The target was N1R p28 from Iridoviridae.

Target sequence: MAFIFEYETPEIDLDFILSRTEDEDHVLSQSELMEMIFEAHNYEVHFMGSCSKSKNIALTPSWMKWLECESKTRILNLLKSENIPYRQIKFKDPEFVEYPDLVKENMSQNAINKKQWIVMKFLDFKEMVLCLKTRRAKQVRRYYLALYDLYRLYDEYVRKTNERLGKDENMDLINEIKNDVETLKAMM

Starting minibinder sequence: MKVKVSEEEYEKLESYFKEKFGASDEILNEIRFMYQFFKSKGVTLEKFAKFYSAFLKFALKKQ

Predicted structure:
Amino acid sequence: MAFIFEYETPEIDLDFILSRTEDEDHVLSQSELMEMIFEAHNYEVHFMGSCSKSKNIALTPSWMKWLECESKTRILNLLKSENIPYRQIKFKDPEFVEYPDLVKENMSQNAINKKQWIVMKFLDFKEMVLCLKTRRAKQVRRYYLALYDLYRLYDEYVRKTNERLGKDENMDLINEIKNDVETLKAMM
Amino acid sequence: MKVKVSEEEYEKLESYFKEKFGASDEILNEIRFMYQFFKSKGVTLEKFAKFYSAFLKFALKKQ
């Protein structure tokens, strides 16, 4: 399983965006701005969702090691304190066949029969990751925050860039409303 | 992450991204998570869909 969060996502603020775009003679689209910012940092774009093909995930030892939280007790305490839904399954449970990677080659049958594994919906798993305080969980959180920061800052980037280029701010607002309407119509 | 997203909202997003991008189940799981996060910040469904469409164009280009 390959994880894309092995590198540090940069902090993105308005000054960073404006400095990277100061030589452009036009307002970049959201897609163009994303490409410029993320490609400039050798950023491999992978989704955390690409780590699972189902709506449920089992907390394997590999996941716990990657998250830098190998204590099942600490994970259970976090899940309980944050009211994050989970369940535990055993080898004999019918659902167990859906998670073939849980049993390691060297486990004894007694160990297999006694062990319980945490299973959760993938959305709840992602919520758990965002609540963890490990370095790896912080890297995952920074990636999602960077995407939100680009969303949040785009309108101000457009406004400031139009001021620099001497363009009509009202036309940009009209185009943004037009695009929102087209997206809304496509979702109807 | 205490903001609730209705199943109707999720179904709209999934249908939109399946139809427009041929989004796989893995991508749809990510979209559900990202929208819950963006909604907790006050972002509307259509504004999220517009933004994430731009992101997917970039992300799919890299693959």

All structures and effects described here were computed by a predictive model, not measured.

In the first round, p.Glu26Val/p.Phe33Val in the binder's second helix was predicted to disfavor binding. Glu26 had rested against target Gly49, Ser50 and Lys53, whereas its replacement found no lasting partner. Binder Phe33 had covered target Leu123, Lys126, Leu130 and Tyr144, but the smaller valine reached only Leu123 and Glu127, and the binder shifted. Lost packing at either site could have been responsible, and the starting design remained the parent.

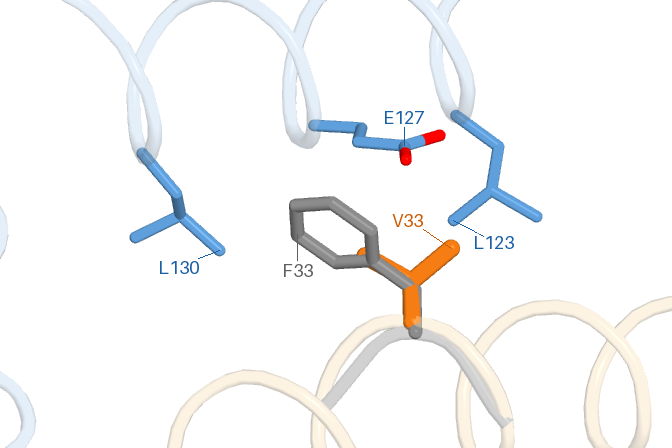
Binder p.Phe33Val near target Leu123, Glu127 and Leu130, with the old binder overlaid on the new pose, the old side chain gray, the new one orange and target residues blue. Dashes in these pictures mark polar contacts in a single prediction; the text goes by what most predictions agree on, which may be fewer bonds.

Carrying p.Lys50Tyr/p.Phe51Leu in its third helix, the binder was expected to attach far less firmly. In the parent, Lys50 formed a salt bridge with target Asp180, and Phe51 sat among target Met34, Leu147 and Tyr151. The variant could not be placed reliably. Leucine may have filled that hydrophobic patch less well than a ring, though the two substitutions were not separated.

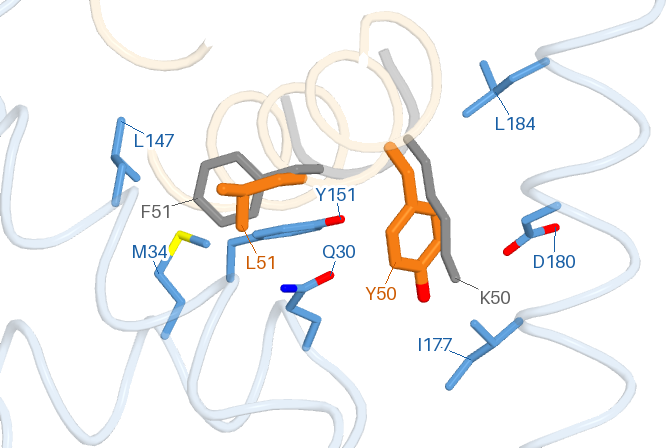
Binder p.Lys50Tyr/p.Phe51Leu with target Met34, Leu147, Tyr151 and Asp180.

For p.Phe58Tyr, farther along the third helix, the computed verdict on binding was favorable. Tyrosine kept the same target neighbors, Glu35, Phe38 and Val45, while binder Phe51 picked up target Gln30 and binder Phe55 picked up target Phe38. A ring with a hydroxyl plausibly suited this partly polar spot, although no new hydrogen bond appeared. This design became the parent.

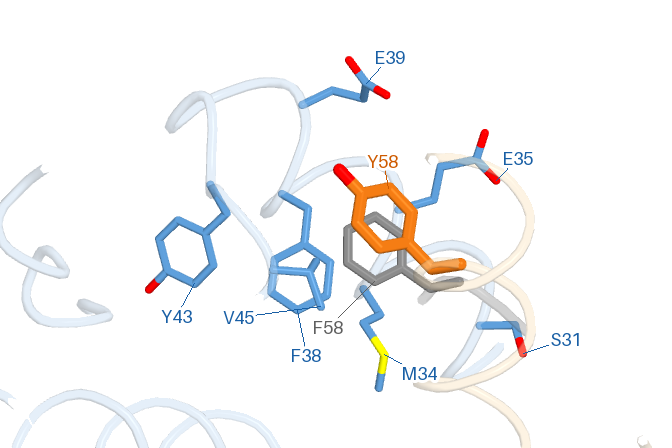
Binder p.Phe58Tyr beside target Glu35, Phe38 and Val45.

Under p.Lys47Glu/p.Lys50Glu, predicted binding was far worse. Both third-helix lysines had paired with target Asp180, and Lys50 also with target Glu176. In the shifted complex, binder Glu47 only grazed target Tyr148, binder Glu50 lay against target Tyr151, Ile177 and Val181, and binder Glu30 lost its hydrogen bond to target Tyr144. The acidic patch probably repelled the new carboxylates.

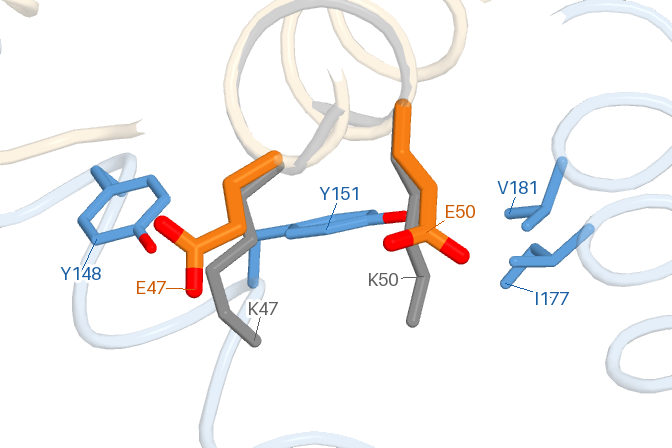
Binder p.Lys47Glu/p.Lys50Glu near target Tyr148, Tyr151, Ile177 and Val181, with the old binder overlaid on the new pose.

Placing p.Lys50Leu/p.Phe51Arg in the same helix strongly disfavored binding in the model. The substitutions removed the lysine that paired with target Glu176 and Asp180 and the ring that lay against target Gln30, Met34, Leu150 and Tyr151. No dependable arrangement emerged. Burying arginine's charge among mostly nonpolar neighbors was a likely cost, but its share was unknown.

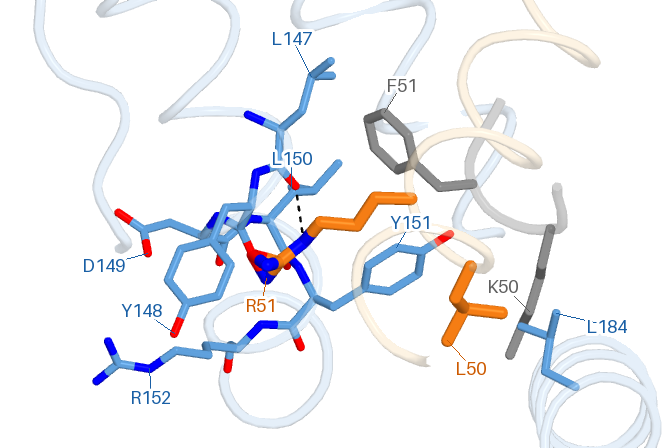
Binder p.Lys50Leu/p.Phe51Arg with target Leu147, Leu150, Tyr151 and Leu184.

With p.Glu30Asn alone, the binder was predicted to hold the target much less firmly. From the second helix, Glu30 had made a salt bridge to target Lys126 and a hydrogen bond to target Tyr144, while leaning on target Phe47. Asparagine is shorter and neutral, so it presumably could not serve both polar partners. Its actual contacts were uncertain, as was the placement of the whole binder.

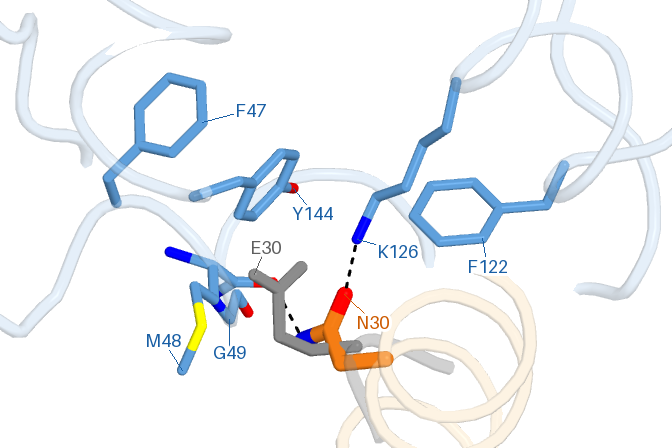
Binder p.Glu30Asn near target Phe47, Lys126 and Tyr144.

For p.Val43Trp, in the loop between the binder's second and third helices, the modelled verdict was strongly unfavorable. Valine had fitted against target Tyr151, and the tryptophan variant gave no trustworthy complex. The bulky indole may have crowded the target surface or distorted the turn.

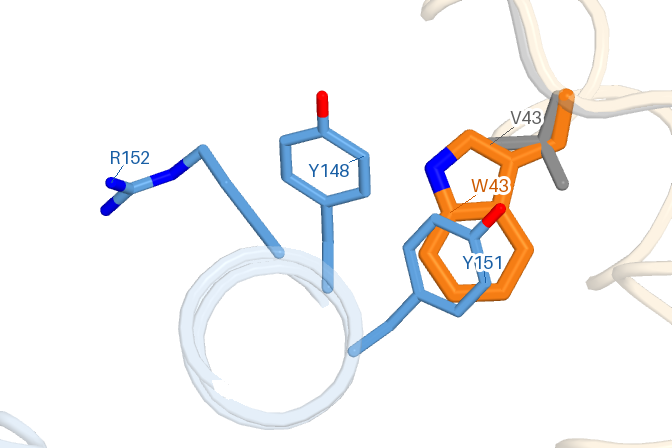
Binder p.Val43Trp overlaid on the parent's pose, beside target Tyr148, Tyr151 and Arg152.

Under p.Lys2Asp/p.Val43Ile/p.Lys50Ala/p.Ala59Asn, binding was computed to be far worse. Near the binder's N terminus, Lys2 had only brushed target Glu82 and Glu127. The other sites were more engaged: Val43 with target Tyr151, Lys50 with target Glu176 and Asp180, and Ala59 with target Val45 and Phe47. With several changes and no credible geometry, the loss could not be assigned to any one of them.

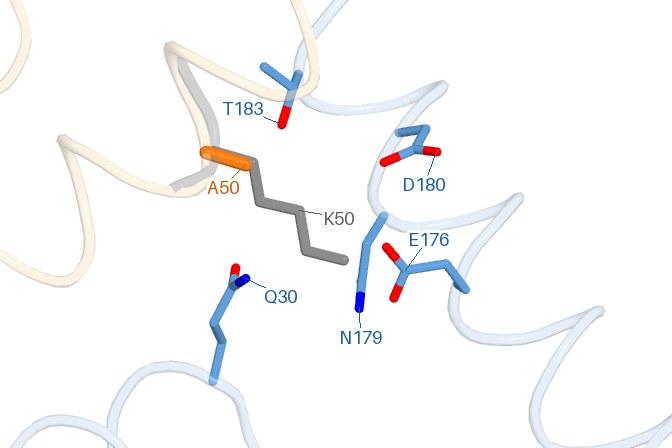
Binder p.Lys50Ala overlaid on the parent's pose, near target Glu176, Asn179 and Asp180.

The next round's p.Phe37Tyr/p.Phe38Trp/p.Ala49Ile/p.Ala54Arg was predicted to weigh heavily against binding. On the second helix, Phe37 had met target Tyr144 and Leu145, and Phe38 target Tyr148 and Tyr151. On the third, Ala49 had met target Met187, and Ala54 target Ser31 and Met34. Every replacement was larger, which suggested overfilling, but the complex was too uncertain to show where.

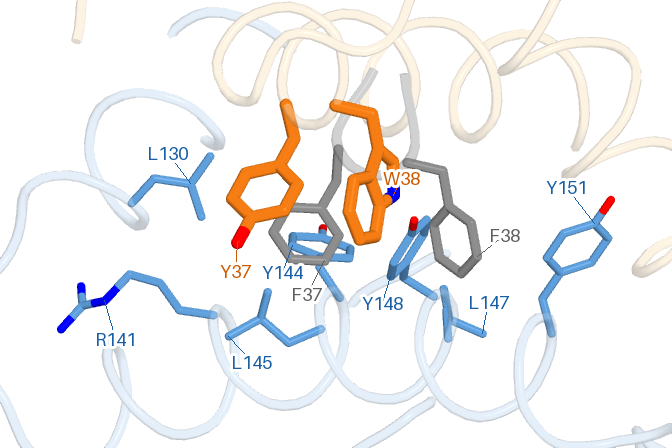
Binder p.Phe37Tyr/p.Phe38Trp with target Tyr144, Leu145, Tyr148 and Tyr151.

Bearing p.Leu13Met/p.Lys41Tyr/p.Lys47Trp/p.Phe51Tyr, the binder was expected to attach much more weakly. In the parent, first-helix Leu13 touched target Met187, Lys41 lay along target Tyr148, and Lys47 spanned target Tyr151 and Asp180. The variant had no well-defined position. Losing the salt bridge from binder Lys47, or bringing a hydroxyl near target Met34 and Leu150, could each have contributed.

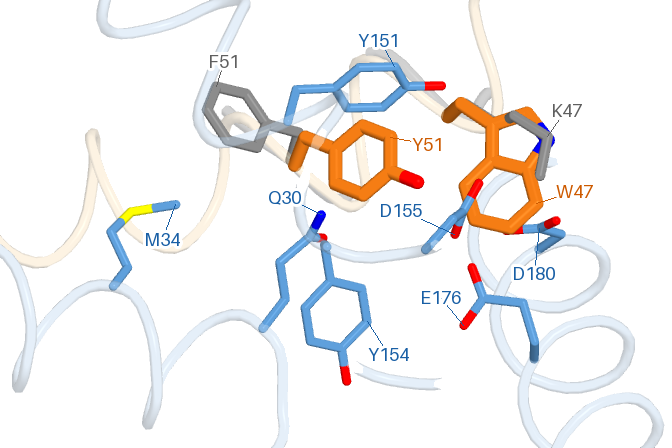
Binder p.Lys47Trp/p.Phe51Tyr overlaid on the parent's pose, with target Met34, Tyr151 and Asp180.

For p.Asn29Leu/p.Glu46Leu, the prediction for binding was favorable. Second-helix Asn29 had only skimmed the target, whereas leucine settled against target Phe122. On the third helix, Leu46 kept glutamate's contact with target Leu184 and added target Asp180 and Thr183. Better nonpolar packing and the removal of a negative charge near an acidic surface were both reasonable explanations. The two substitutions went forward together in the new parent.

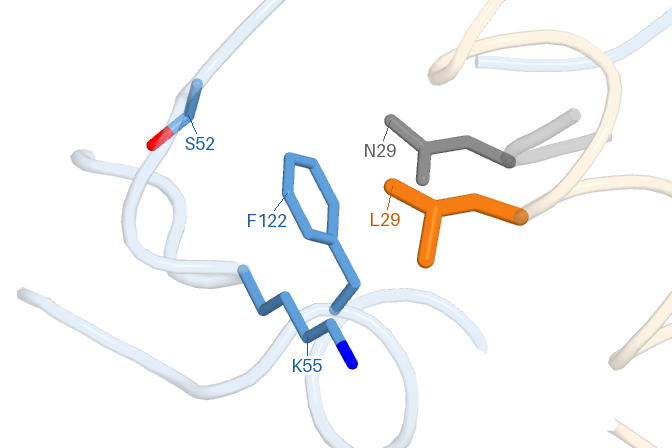
Binder p.Asn29Leu beside target Ser52, Lys55 and Phe122.

Under p.Lys50Glu by itself, modelled binding was worse. Lysine's salt bridge to target Asp180 gave way to a hydrogen bond with that residue's backbone and packing against target Asp180 and Thr183. This brought two carboxylates close together, and their repulsion probably outweighed the new contacts. The parent kept its lysine.

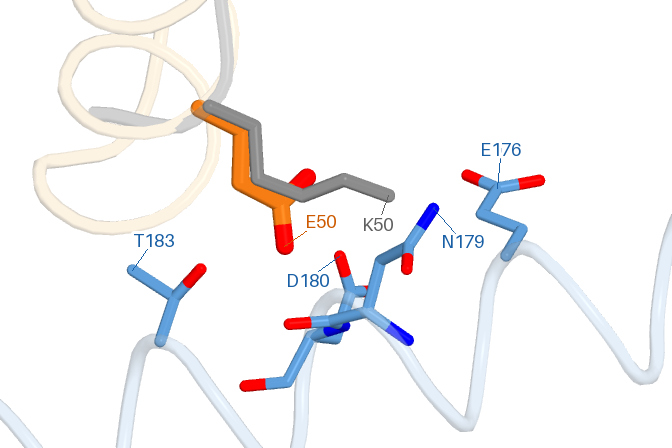
Binder p.Lys50Glu near target Glu176, Asp180 and Thr183.

Near the end of the third helix, p.Ala59Val was computed to disfavor binding. In this parent the alanine touched target Phe3, while valine met target Val45 and Phe47 instead. Binder Glu26 also lost target Phe47 and Ser50, and binder Ile27 lost target Phe3. The branched side chain may have disturbed neighboring packing despite finding hydrophobic partners, and it was not kept.

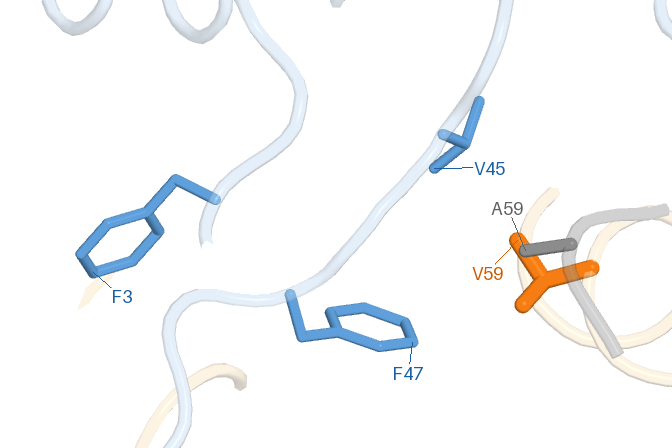
Binder p.Ala59Val with target Phe3, Val45 and Phe47.

Carrying p.Met34Ser/p.Gln36Lys/p.Thr44Asp/p.Leu46Lys, the binder was predicted to attach more firmly. On the second helix, Gln36 had lacked a stable partner, but Lys36 formed a salt bridge with target Glu127. Binder Ser34 gave up most of methionine's packing against target Tyr143 and Tyr144, and loop position 44 had no persistent contact before or after. Binder Lys46 let go of target Thr183 and Leu184 but stayed against Asp180. Better charge matching may have outweighed the lost packing, although no substitution was tested alone. All four entered the parent.

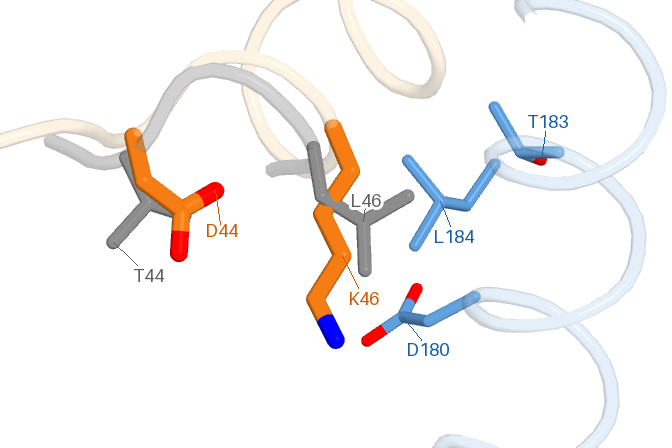
Binder p.Thr44Asp/p.Leu46Lys with target Asp180, Thr183 and Leu184.

For p.Leu13Gln/p.Lys41Tyr/p.Tyr52Phe/p.Ala59Arg, the computed verdict was sharply unfavorable. Binder Leu13 had made only glancing contact with target Met187, and binder Tyr52 had no regular partner across the interface. Binder Lys41 and Ala59 had rested on target Tyr148 and Phe3, respectively. Arginine may have been too large for the alanine's site, or glutamine may have unsettled the binder's own fold, but no reliable structure was available to decide.

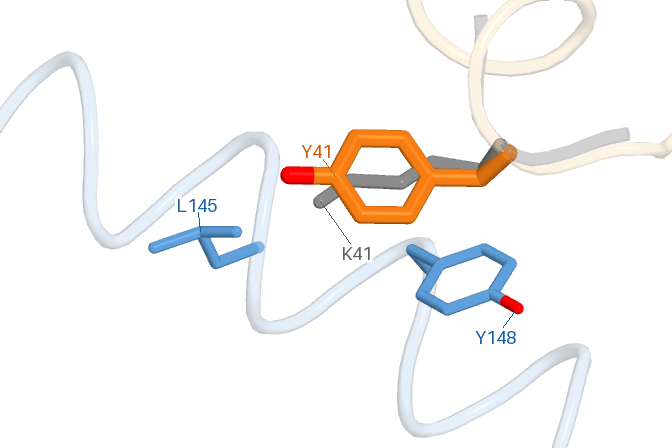
Binder p.Lys41Tyr overlaid on the parent's pose, beside target Leu145 and Tyr148.

Under p.Glu30Asp/p.Phe51Arg, expected binding was far worse. The parent's Glu30 linked target Lys126 and Tyr144, and its Phe51 nestled among target Met34, Leu147, Leu150 and Tyr151. The variant's placement was unresolved. Aspartate kept the charge with less reach, while arginine brought charge to a hydrophobic site, so either could have done the damage.

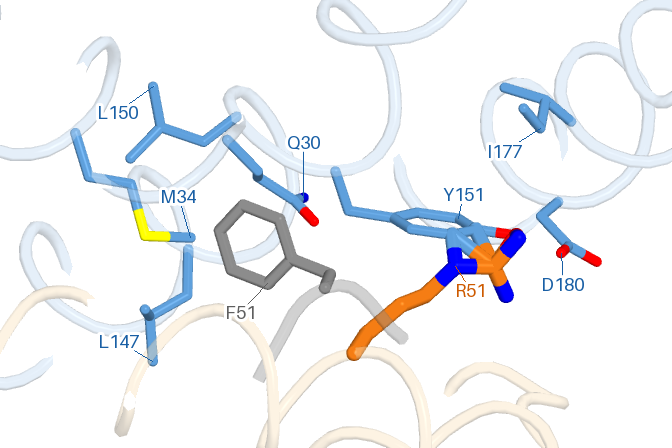
Binder p.Phe51Arg with target Met34, Leu147, Leu150 and Tyr151.

In the third helix, p.Lys50Val had an essentially neutral influence on predicted binding. The salt bridge to target Asp180 disappeared, and valine made only faint contact with target Gln30 and Asp180. That bridge therefore seemed dispensable in this parent, perhaps because binder Lys46 and Lys47 also faced the aspartate. This fitted repulsion as the reason glutamate had fared worse here. The parent was unchanged.

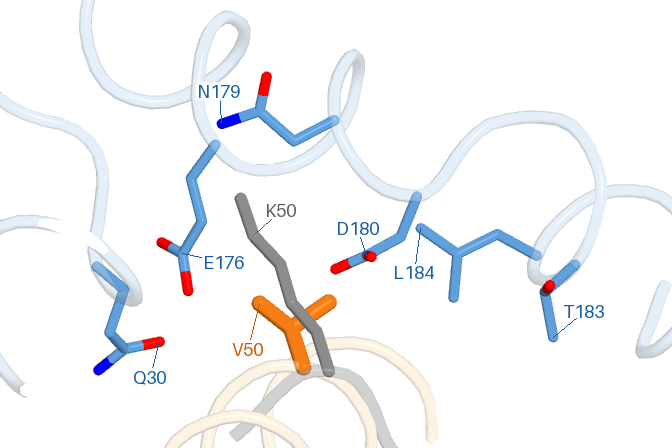
Binder p.Lys50Val near target Gln30, Asp180 and Thr183.

With p.Phe51Ile/p.Ala54Asn, the binder was modelled as attaching far less firmly. Its Phe51 ring had occupied the patch around target Met34 and Tyr151, with its Ala54 close against target Ser31 and Met34 one turn away. No convincing complex was found. Isoleucine may have underfilled the first site, or the larger, polar asparagine may have crowded the second.

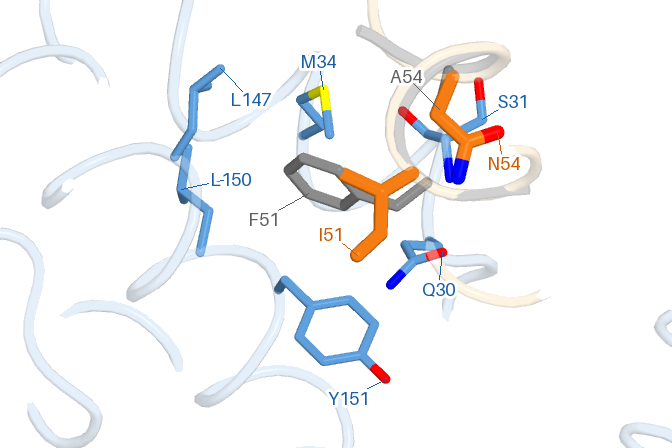
Binder p.Phe51Ile/p.Ala54Asn overlaid on the parent's pose, with target Ser31, Met34, Leu147 and Tyr151.

The best design overall came from the fourteenth round and differed from the start by p.Asn29Leu/p.Met34Ser/p.Gln36Lys/p.Thr44Asp/p.Glu46Lys/p.Phe58Tyr. Its predicted binding was far better than the starting design's, and its interface was modelled with confidence.

Final sequence: MKVKVSEEEYEKLESYFKEKFGASDEILLEIRFSYKFFKSKGVDLKKFAKFYSAFLKYALKKQ

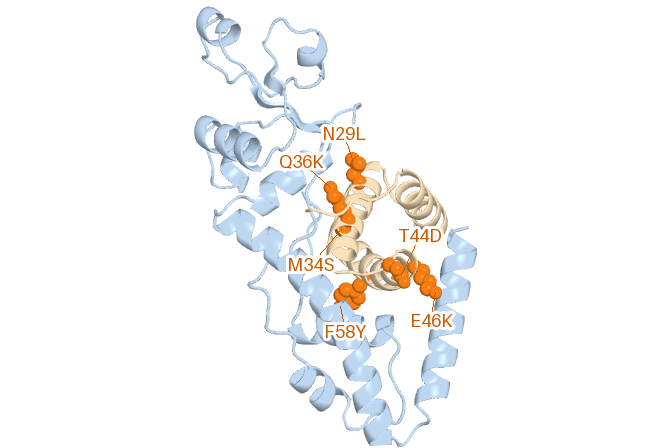
The whole final complex, with the target pale blue, the binder pale orange and side chains that differ from the start as orange spheres.

Taken together, the predictions favored a binder that laid aromatic side chains from two helices across the target's hydrophobic surface. Binder Phe33, Phe37 and Phe38 covered target Leu130, Tyr144, Tyr148 and Tyr151, while binder Phe51 and Phe55 shared target Met34 and Leu147. Every variant that replaced Phe51 fared far worse, though always alongside other substitutions. Single substitutions gave the clearest support for glutamate at binder position 30, reaching target Lys126 and Tyr144, and for tyrosine at position 58, beside target Glu35 and Phe38.

Around that core, the favored design offered lysines to the target's acidic residues: Lys36 to target Glu127, Lys46, Lys47 and Lys50 to target Asp180, and Lys61 to target Glu35. Binder position 50 also tolerated valine, and binder Leu29, Lys36 and Lys46 were supported only as members of groups. The predictions argued against putting negative charge opposite target Asp180, trading binder Glu30 for a shorter neutral residue, shrinking or charging the central aromatics, and adding bulk at the binder's compact Val43 and Ala59.